The site on this anaerobic ribonucleoside-triphosphate reductase-activating protein from Bacillota posed a mixed chemical problem. Formed mostly by loops, it set aliphatic and aromatic side chains among charged groups and exposed backbone, so a binder had to cover nonpolar surface while satisfying the polar atoms beside it. All structures and binding effects described here were predicted by computation, and none came from experiment.

Target sequence: MLKYAGIIPDSTVDGPGIRTVIFMQGCIHDCPGCHNPQTHDINEGEEITPRELAKMVLQNLKSNHAGLTLSGGDPFLQDEELCEMLEFVKKRMPDLNIWAYTGYLFDEIKDSPMLKYLDVVVDGPFIMAKKSLKLIYCGSANQRLIDVKKTLAEGKIIELKVDRQGRIL

Starting 76-residue minibinder: GFLERFLELVARHNATDDPEEKERLREEHAALQRAAGIPEAQAAPPEEFAGFTPEEVVLRFLQQLSFAGVNYQRFQ

Predicted complex (target, then binder):
């Protein structure tokens, strides 16, 4: 069973283009200034099977969608169940672009089975002292937009570059 | 709507050199965000958006609400 807090069918601010966003329930990162306490308790939120969530995602995704974003608490707390959901989705849409937000550093999750489904991981905890509204797709300057496939292929962190409008360069 | 007023206050605040008008607009901008239910930690002062186009302001403001789990759909 998966626990999620909500779904936003058409977001323009959680990655490039229009994306369906799943806000996962459950977070163990106690980031100062976090304003999403309703997503921290894994005993809250909605329950759904991986296959039912995959069906919901596939029903929401249209030709004008650029991808799917996993956000909310921390998706990596439920990475094994999310693998089942993502496998079902990618079987139907093998080229779907998928982003995930995490409070972990990439080295902490590098062995997660979920990484093979992801194109980008935005890693790192929110740090209030490094908060900047000049950043794109990140809340604080320590966070990174990691190209997962290139990082795994090259054995070193490869970060994306974005312009001021949030376009991937 | 909210975003139209938000953007108007940012633009007017950042365009004026009159310190009294600047402070009045800053307070109006803060009050707008409080009235919309935006938590104080996520309330952004208008000077933080200096040098951005309206589209760049909206992207940055809404994405930081998303990071904090604030329901930003009501503003779109």
């Amino acid at each position: 069973m998966l626990k999620y807090a909500g779904i936003i069918p058409d977001s323009t601010v959680d990655g490039p283009g229009i994306r369906t966003v799943i806000f996962m329930q459950g977070c163990i990162h106690d980031c100062p200034g976090c304003h999403n306490p309703q997503t921290h308790d894994i005993n809250e939120g909605e329950e759904i099977t991986p296959r039912e969530l995959a069906k919901m995602v596939l029903q929401n995704l249209k030709s004008n969608h650029a991808g799917l974003t996993l956000s909310g608490g921390d998706p990596f707390l439920q990475d094994e169940e999310l693998c089942e959901m993502l496998e079902f989705v990618k079987k139907r849409m093998p080229d779907l672009n998928i982003w995930a937000y995490t409070g972990y550093l990439f080295d902490e999750i590098k062995d997660s089975p979920m990484l093979k489904y992801l194109d980008v991981v935005v890693d790192g905890p929110f740090i209030m002292a490094k908060k900047s509204l000049k950043l794109i797709y990140c809340g604080s300057a320590n966070q990174r937009l990691i190209d997962v496939k290139k990082t795994l292929a090259e054995g070193k962190i490869i970060e994306l570059k974005v312009d001021r409008q949030g376009r991937i360069l | 709507g909210f975003l139209e007023r938000f953007l108007e206050l940012v633009a007017r605040h950042n365009a004026t050199d009159d310190p009294e008008e600047k402070e009045r607009l800053r307070e109006e901008h803060a009050a707008l965000q409080r009235a919309a239910g935006i938590p104080e930690a996520q309330a952004a002062p208008p000077e933080e958006f200096a040098g951005f186009t309206p589209e760049e302001v909206v992207l940055r403001f809404l994405q930081q609400l998303s990071f904090a789990g604030v329901n930003y759909q009501r503003f779109q």

The starting design met the target through its third helix and the flanking loops. Each step edited the best design so far, called the template, and was compared with it. Edits always refer to the binder.

Step 1, R60Q in helix 3, was predicted to weaken binding. R60 had hydrogen-bonded to the backbone of target L133 and R164 and lain against L133 and I136. The shorter glutamine bonded to the backbone of target L133 and L135 but reached neither I136 nor R164. Binder G51 and F52 also lost hold of target R164, suggesting that the long arginine helped organize this edge of the interface.

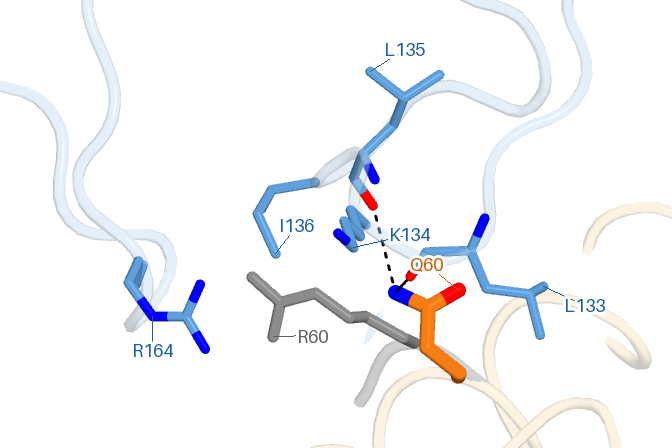
R60Q is shown near target L133, L135, I136 and R164, with the old side chain gray, the new one orange and target residues blue. In every panel, a dashed line is a polar contact in that particular model; only those that persist from model to model count as bonds in the text.

Step 2 combined L62S and A68F, both in helix 3, and underperformed in silico. L62 had rested on target V13, and A68 on target H35. The variant could not be placed on the target with confidence, so lost nonpolar cover at 62 and crowding at 68 remained possibilities only.

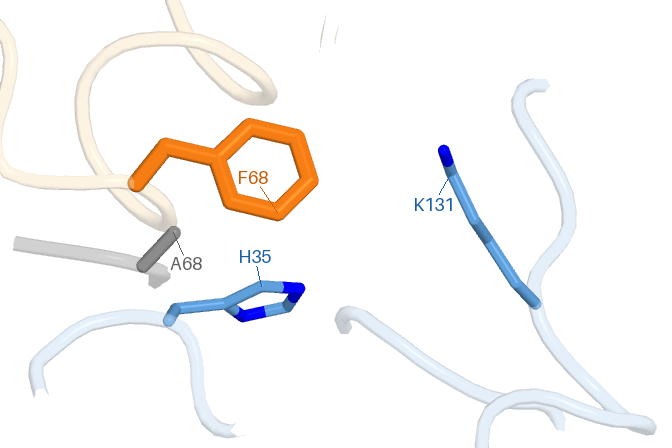
A68F is shown with target H35 and K131.

With F67Y and Q76W, step 3 was predicted to bind worse. F67 in helix 3 had lain against target Y101, Y137, C138 and G139, while the terminal Q76 had hydrogen-bonded to target T12. The binding geometry was uncertain, and the effect of the added hydroxyl could not be separated from that of the bulky terminal ring.

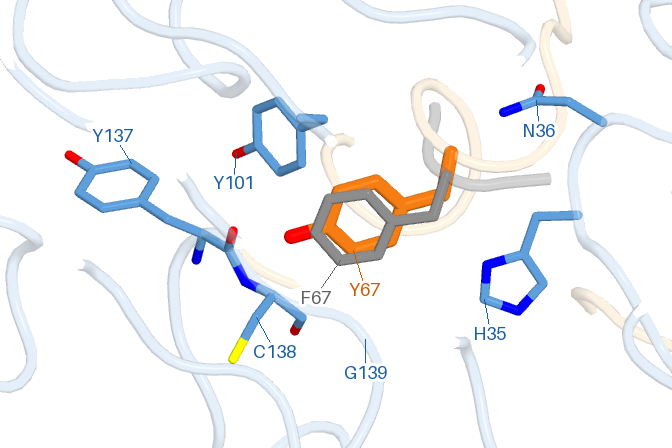
F67Y is shown with target H35, Y101, Y137, C138 and G139.

Step 4, E56L, was expected to be a much weaker binder. E56 in helix 3 had formed a salt bridge with target R164 and a hydrogen bond with target Q165. Leucine can make neither, which plausibly explained the loss, although no reliable complex was obtained.

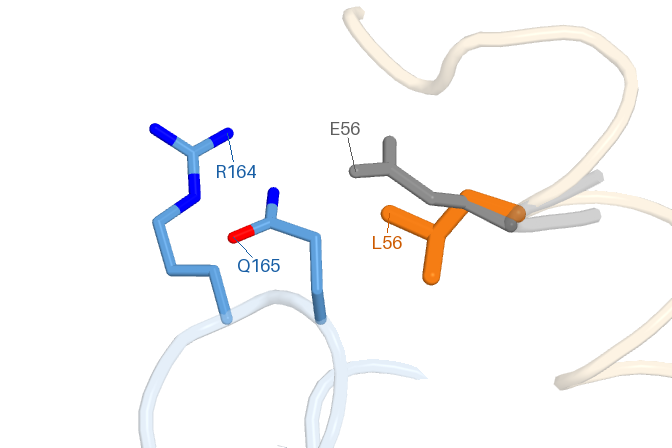
E56L is shown with target R164 and Q165.

E56M and Q73D, in step 5, were predicted to weaken binding greatly. Methionine again removed the carboxylate facing target R164, and aspartate put a charge where Q73, in the terminal loop, had touched the nonpolar target I8. The placement was again doubtful, and removal of E56 might alone have accounted for the result.

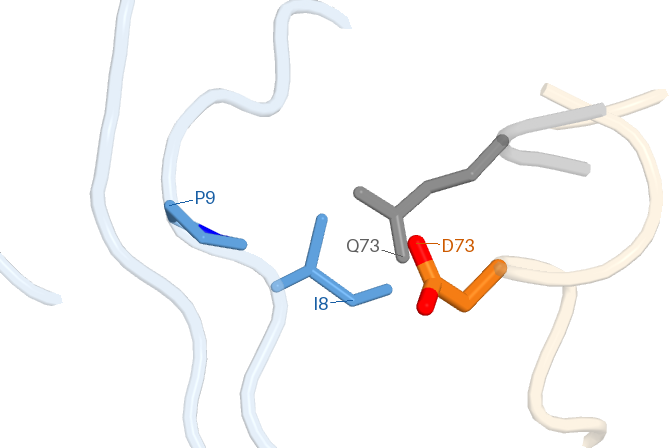
Q73D is shown with target I8 and P9.

Step 6 paired E56D with L59Y and was predicted to bind worse. Aspartate kept the charge but made no stable target contact, apparently being too short. L59 in helix 3 had covered target V13 and I136, whereas tyrosine touched only V13. Binder G51 and F52 also disengaged from target R164. Either edit could have contributed.

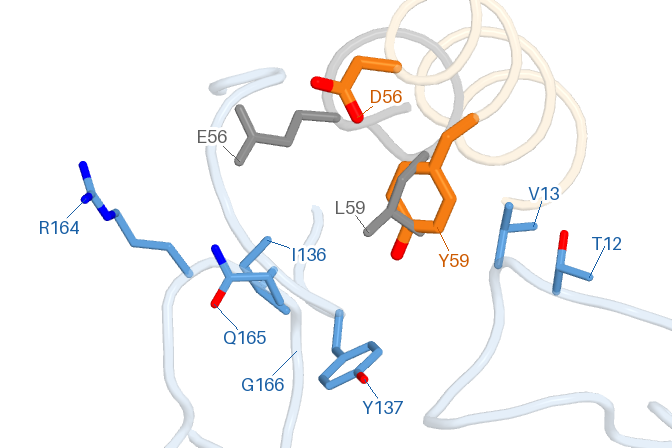
L59Y and E56D are shown with target V13, I136, R164 and Q165.

Step 7, Q42F with S66K, outperformed the template in silico. Q42, in the loop before helix 3, had made no lasting contact, but phenylalanine settled against target F126, M128 and K131, which offered aromatic and aliphatic surface. In the helix, S66 had hydrogen-bonded to target D14. Lysine formed a salt bridge there instead and added hydrogen bonds to target Y101 and the V13 backbone. A few nonpolar contacts lapsed elsewhere. Both edits were carried forward, with their separate contributions unresolved.

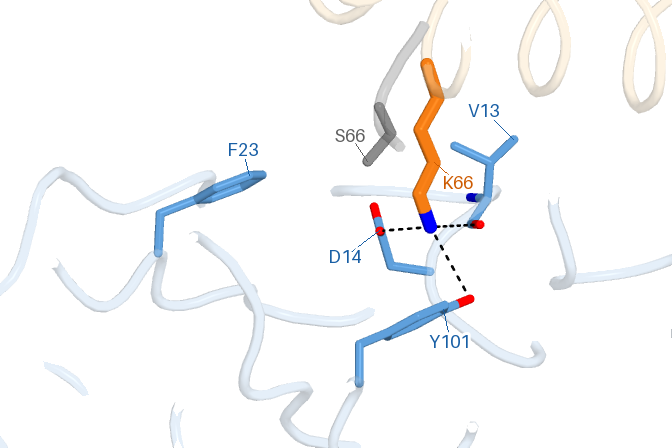
S66K is shown with target V13, D14, F23 and Y101.

In step 8, G69T was predicted to weaken binding. G69, just past helix 3, had only grazed target H35, while threonine lay against target H35, N36 and P37. These added contacts did not explain the outcome. The loop may have needed a backbone conformation that glycine adopts more easily.

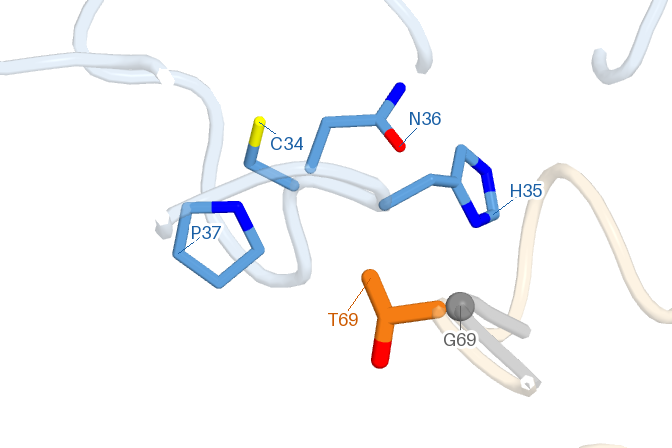
G69T is shown with target H35, N36 and P37.

Step 9, F67W, was expected to be a stronger binder. In the current template, F67 touched target H35, C138 and G139. Tryptophan kept these contacts and extended to target Y101 and F126, so the larger ring probably filled this aromatic pocket more completely. W67 entered the template.

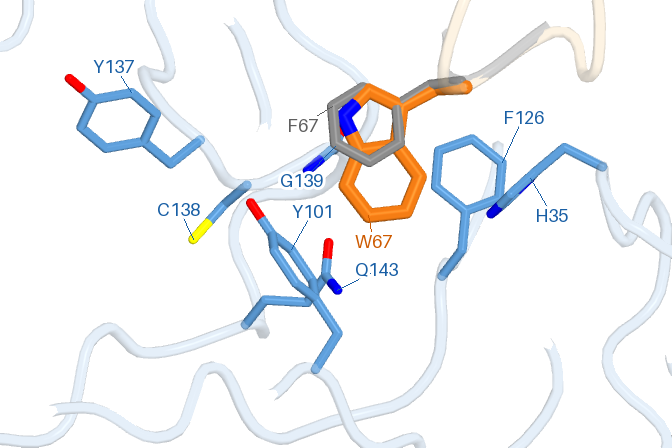
F67W is shown with target H35, Y101, F126, C138 and G139.

E56N, in step 10, underperformed in silico. Asparagine touched target Q165 and hydrogen-bonded to its backbone, but the salt bridge to target R164 disappeared, as did the backbone bond from binder G51 to that arginine. Together with the earlier substitutions, this suggested that position 56 needed both the charge and the length of glutamate.

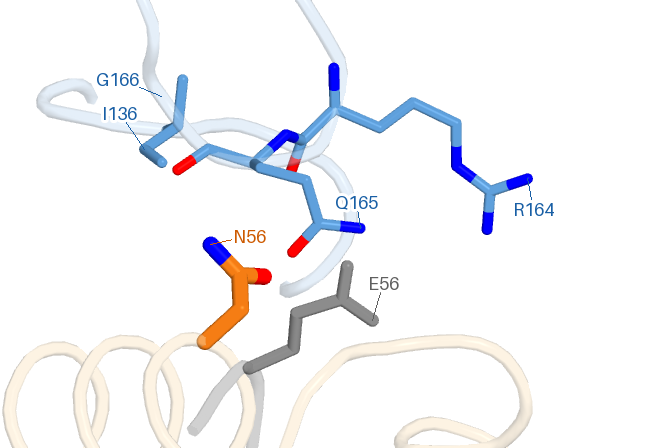
E56N is shown with target R164 and Q165.

Step 11 introduced F52E and R60D and was predicted to bind much worse. F52, in the loop before helix 3, had lain against target R164, but glutamate found no steady partner. D60 formed a salt bridge with target R164 while giving up the backbone hydrogen bonds and L133 contact made by arginine. The E56 salt bridge and G51 backbone bond were also lost. Surrounding the target arginine with acids thus seemed to disrupt the existing network.

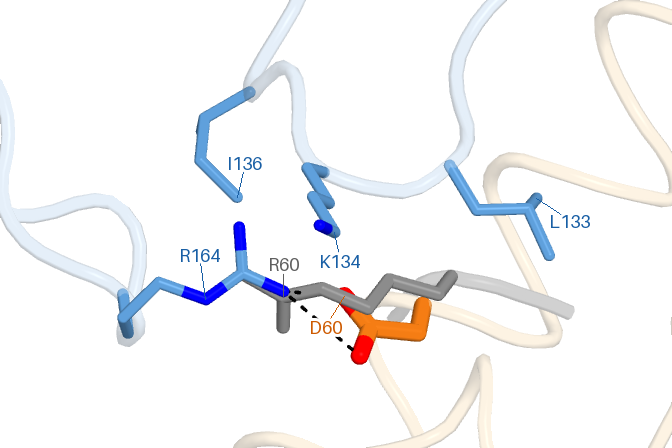
R60D is shown with target L133, K134, I136 and R164.

Q63R, in step 12, was predicted to weaken binding sharply. Q63 in helix 3 had touched target V13 and I136 and hydrogen-bonded to the backbone of target L135 and Y137. Arginine kept the packing but bonded to the target T12 backbone instead, and binder G51 and F52 lost their contacts with target R164. An amide can both donate and accept hydrogen bonds, whereas arginine's side chain only donates, which probably suited this loop poorly.

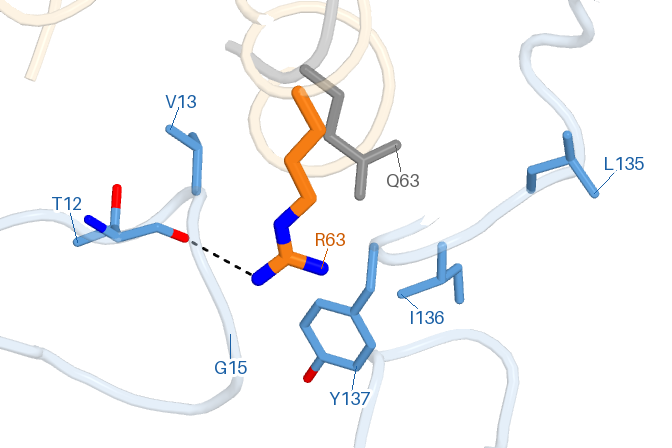
Q63R is shown with target T12, V13, L135, I136 and Y137.

Step 13, L59E with Q63N, was expected to be a far weaker binder. E59 still touched target I136 but brought a charge to that nonpolar surface. The shorter N63 bonded to the backbone of target L135 and C138, losing Y137 and the contact with V13. Binder F49 and R60 also left target L133. Misplaced charge and reduced reach were both plausible causes.

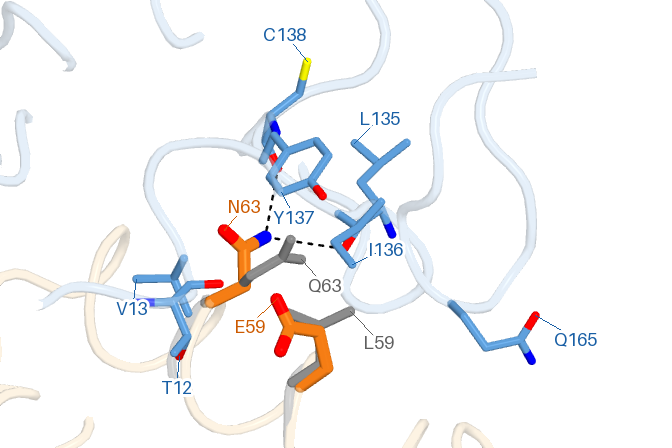
Q63N and L59E are shown with target V13, L135, I136, Y137 and C138.

In step 14, Q76T left predicted binding essentially unchanged. Q76 had hydrogen-bonded to target T12 and the D10 backbone, and threonine kept only the latter bond. The chain end appeared tolerant of this exchange, and the template retained glutamine.

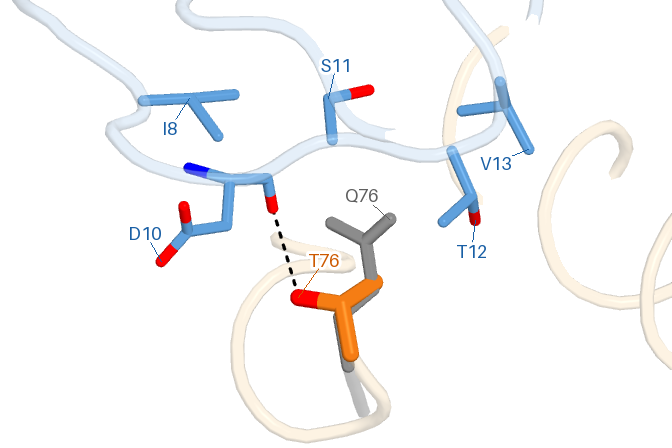
Q76T is shown with target D10, S11 and T12.

Step 15, L59F with L62I, was predicted to strengthen binding. L59 had by then touched only target I136, whereas phenylalanine spanned target V13, I136 and Y137. Isoleucine preserved the contact with target V13, and binder Y72 gained packing against target D14 and F23. Broader nonpolar cover was a likely cause, although neither edit was tested alone. Both were carried forward.

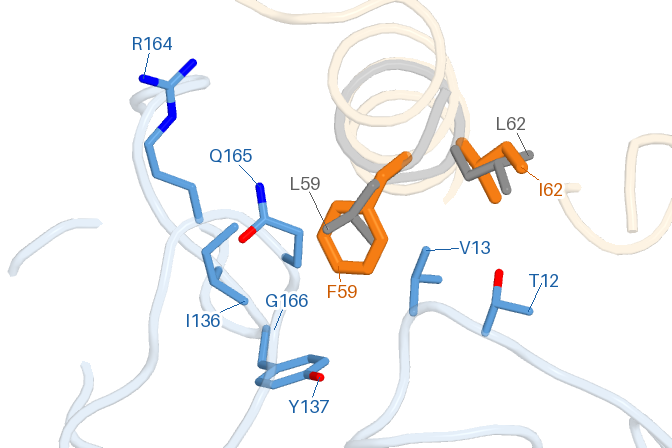
L59F and L62I are shown with target V13, I136 and Y137.

I62Y, in step 16, was predicted to bind worse. I62 had sat against target V13, while tyrosine merely brushed target T12 and V13. Binder A44, F52 and Y72 also lost contacts. The large ring apparently fitted less well than a compact aliphatic group.

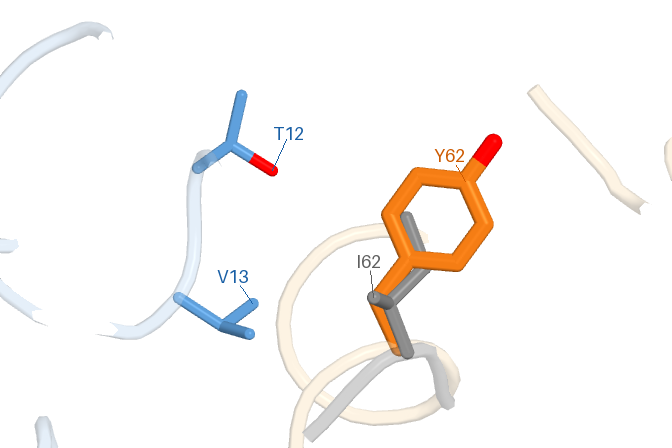
I62Y is shown with target T12 and V13.

The best design was that of step 15, carrying Q42F, L59F, L62I, S66K and F67W. It was expected to be a much stronger binder than the starting design, and its interface was modelled with confidence.

Final sequence: GFLERFLELVARHNATDDPEEKERLREEHAALQRAAGIPEAFAAPPEEFAGFTPEEVVFRFIQQLKWAGVNYQRFQ

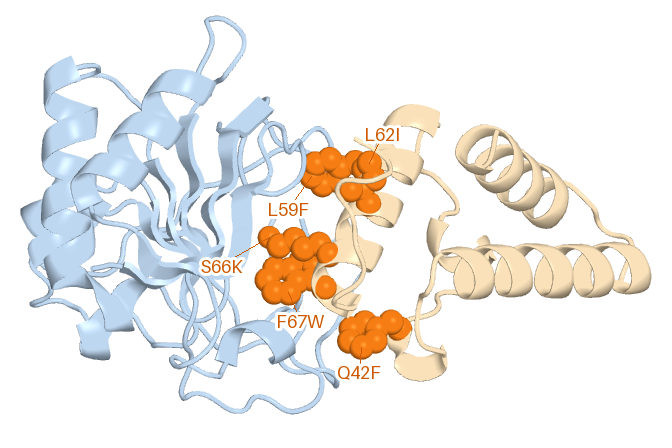
The final complex is shown with the target pale blue, the binder pale orange and side chains that differ from the start as orange spheres.

Overall, the predictions favored a helix with precisely placed polar groups: binder E56 paired with target R164 and Q165, R60 and Q63 bonded to the backbone of the target's L133–Y137 loop, and K66 paired with target D14. Around these, they favored tryptophan at 67 in the pocket lined by target H35, Y101 and F126, phenylalanine at 59 across target V13, I136 and Y137, a compact aliphatic residue at 62, and phenylalanine at 42 against target F126 and M128. Support for the new residues at 42, 59, 62 and 66 came from paired edits. Position 69 was better left as glycine, while 76 accepted glutamine or threonine. The predictions disfavored neutralizing or shortening E56, replacing R60 or Q63, placing tyrosine at 62, and the combinations that put acids at 52, 59 or 60.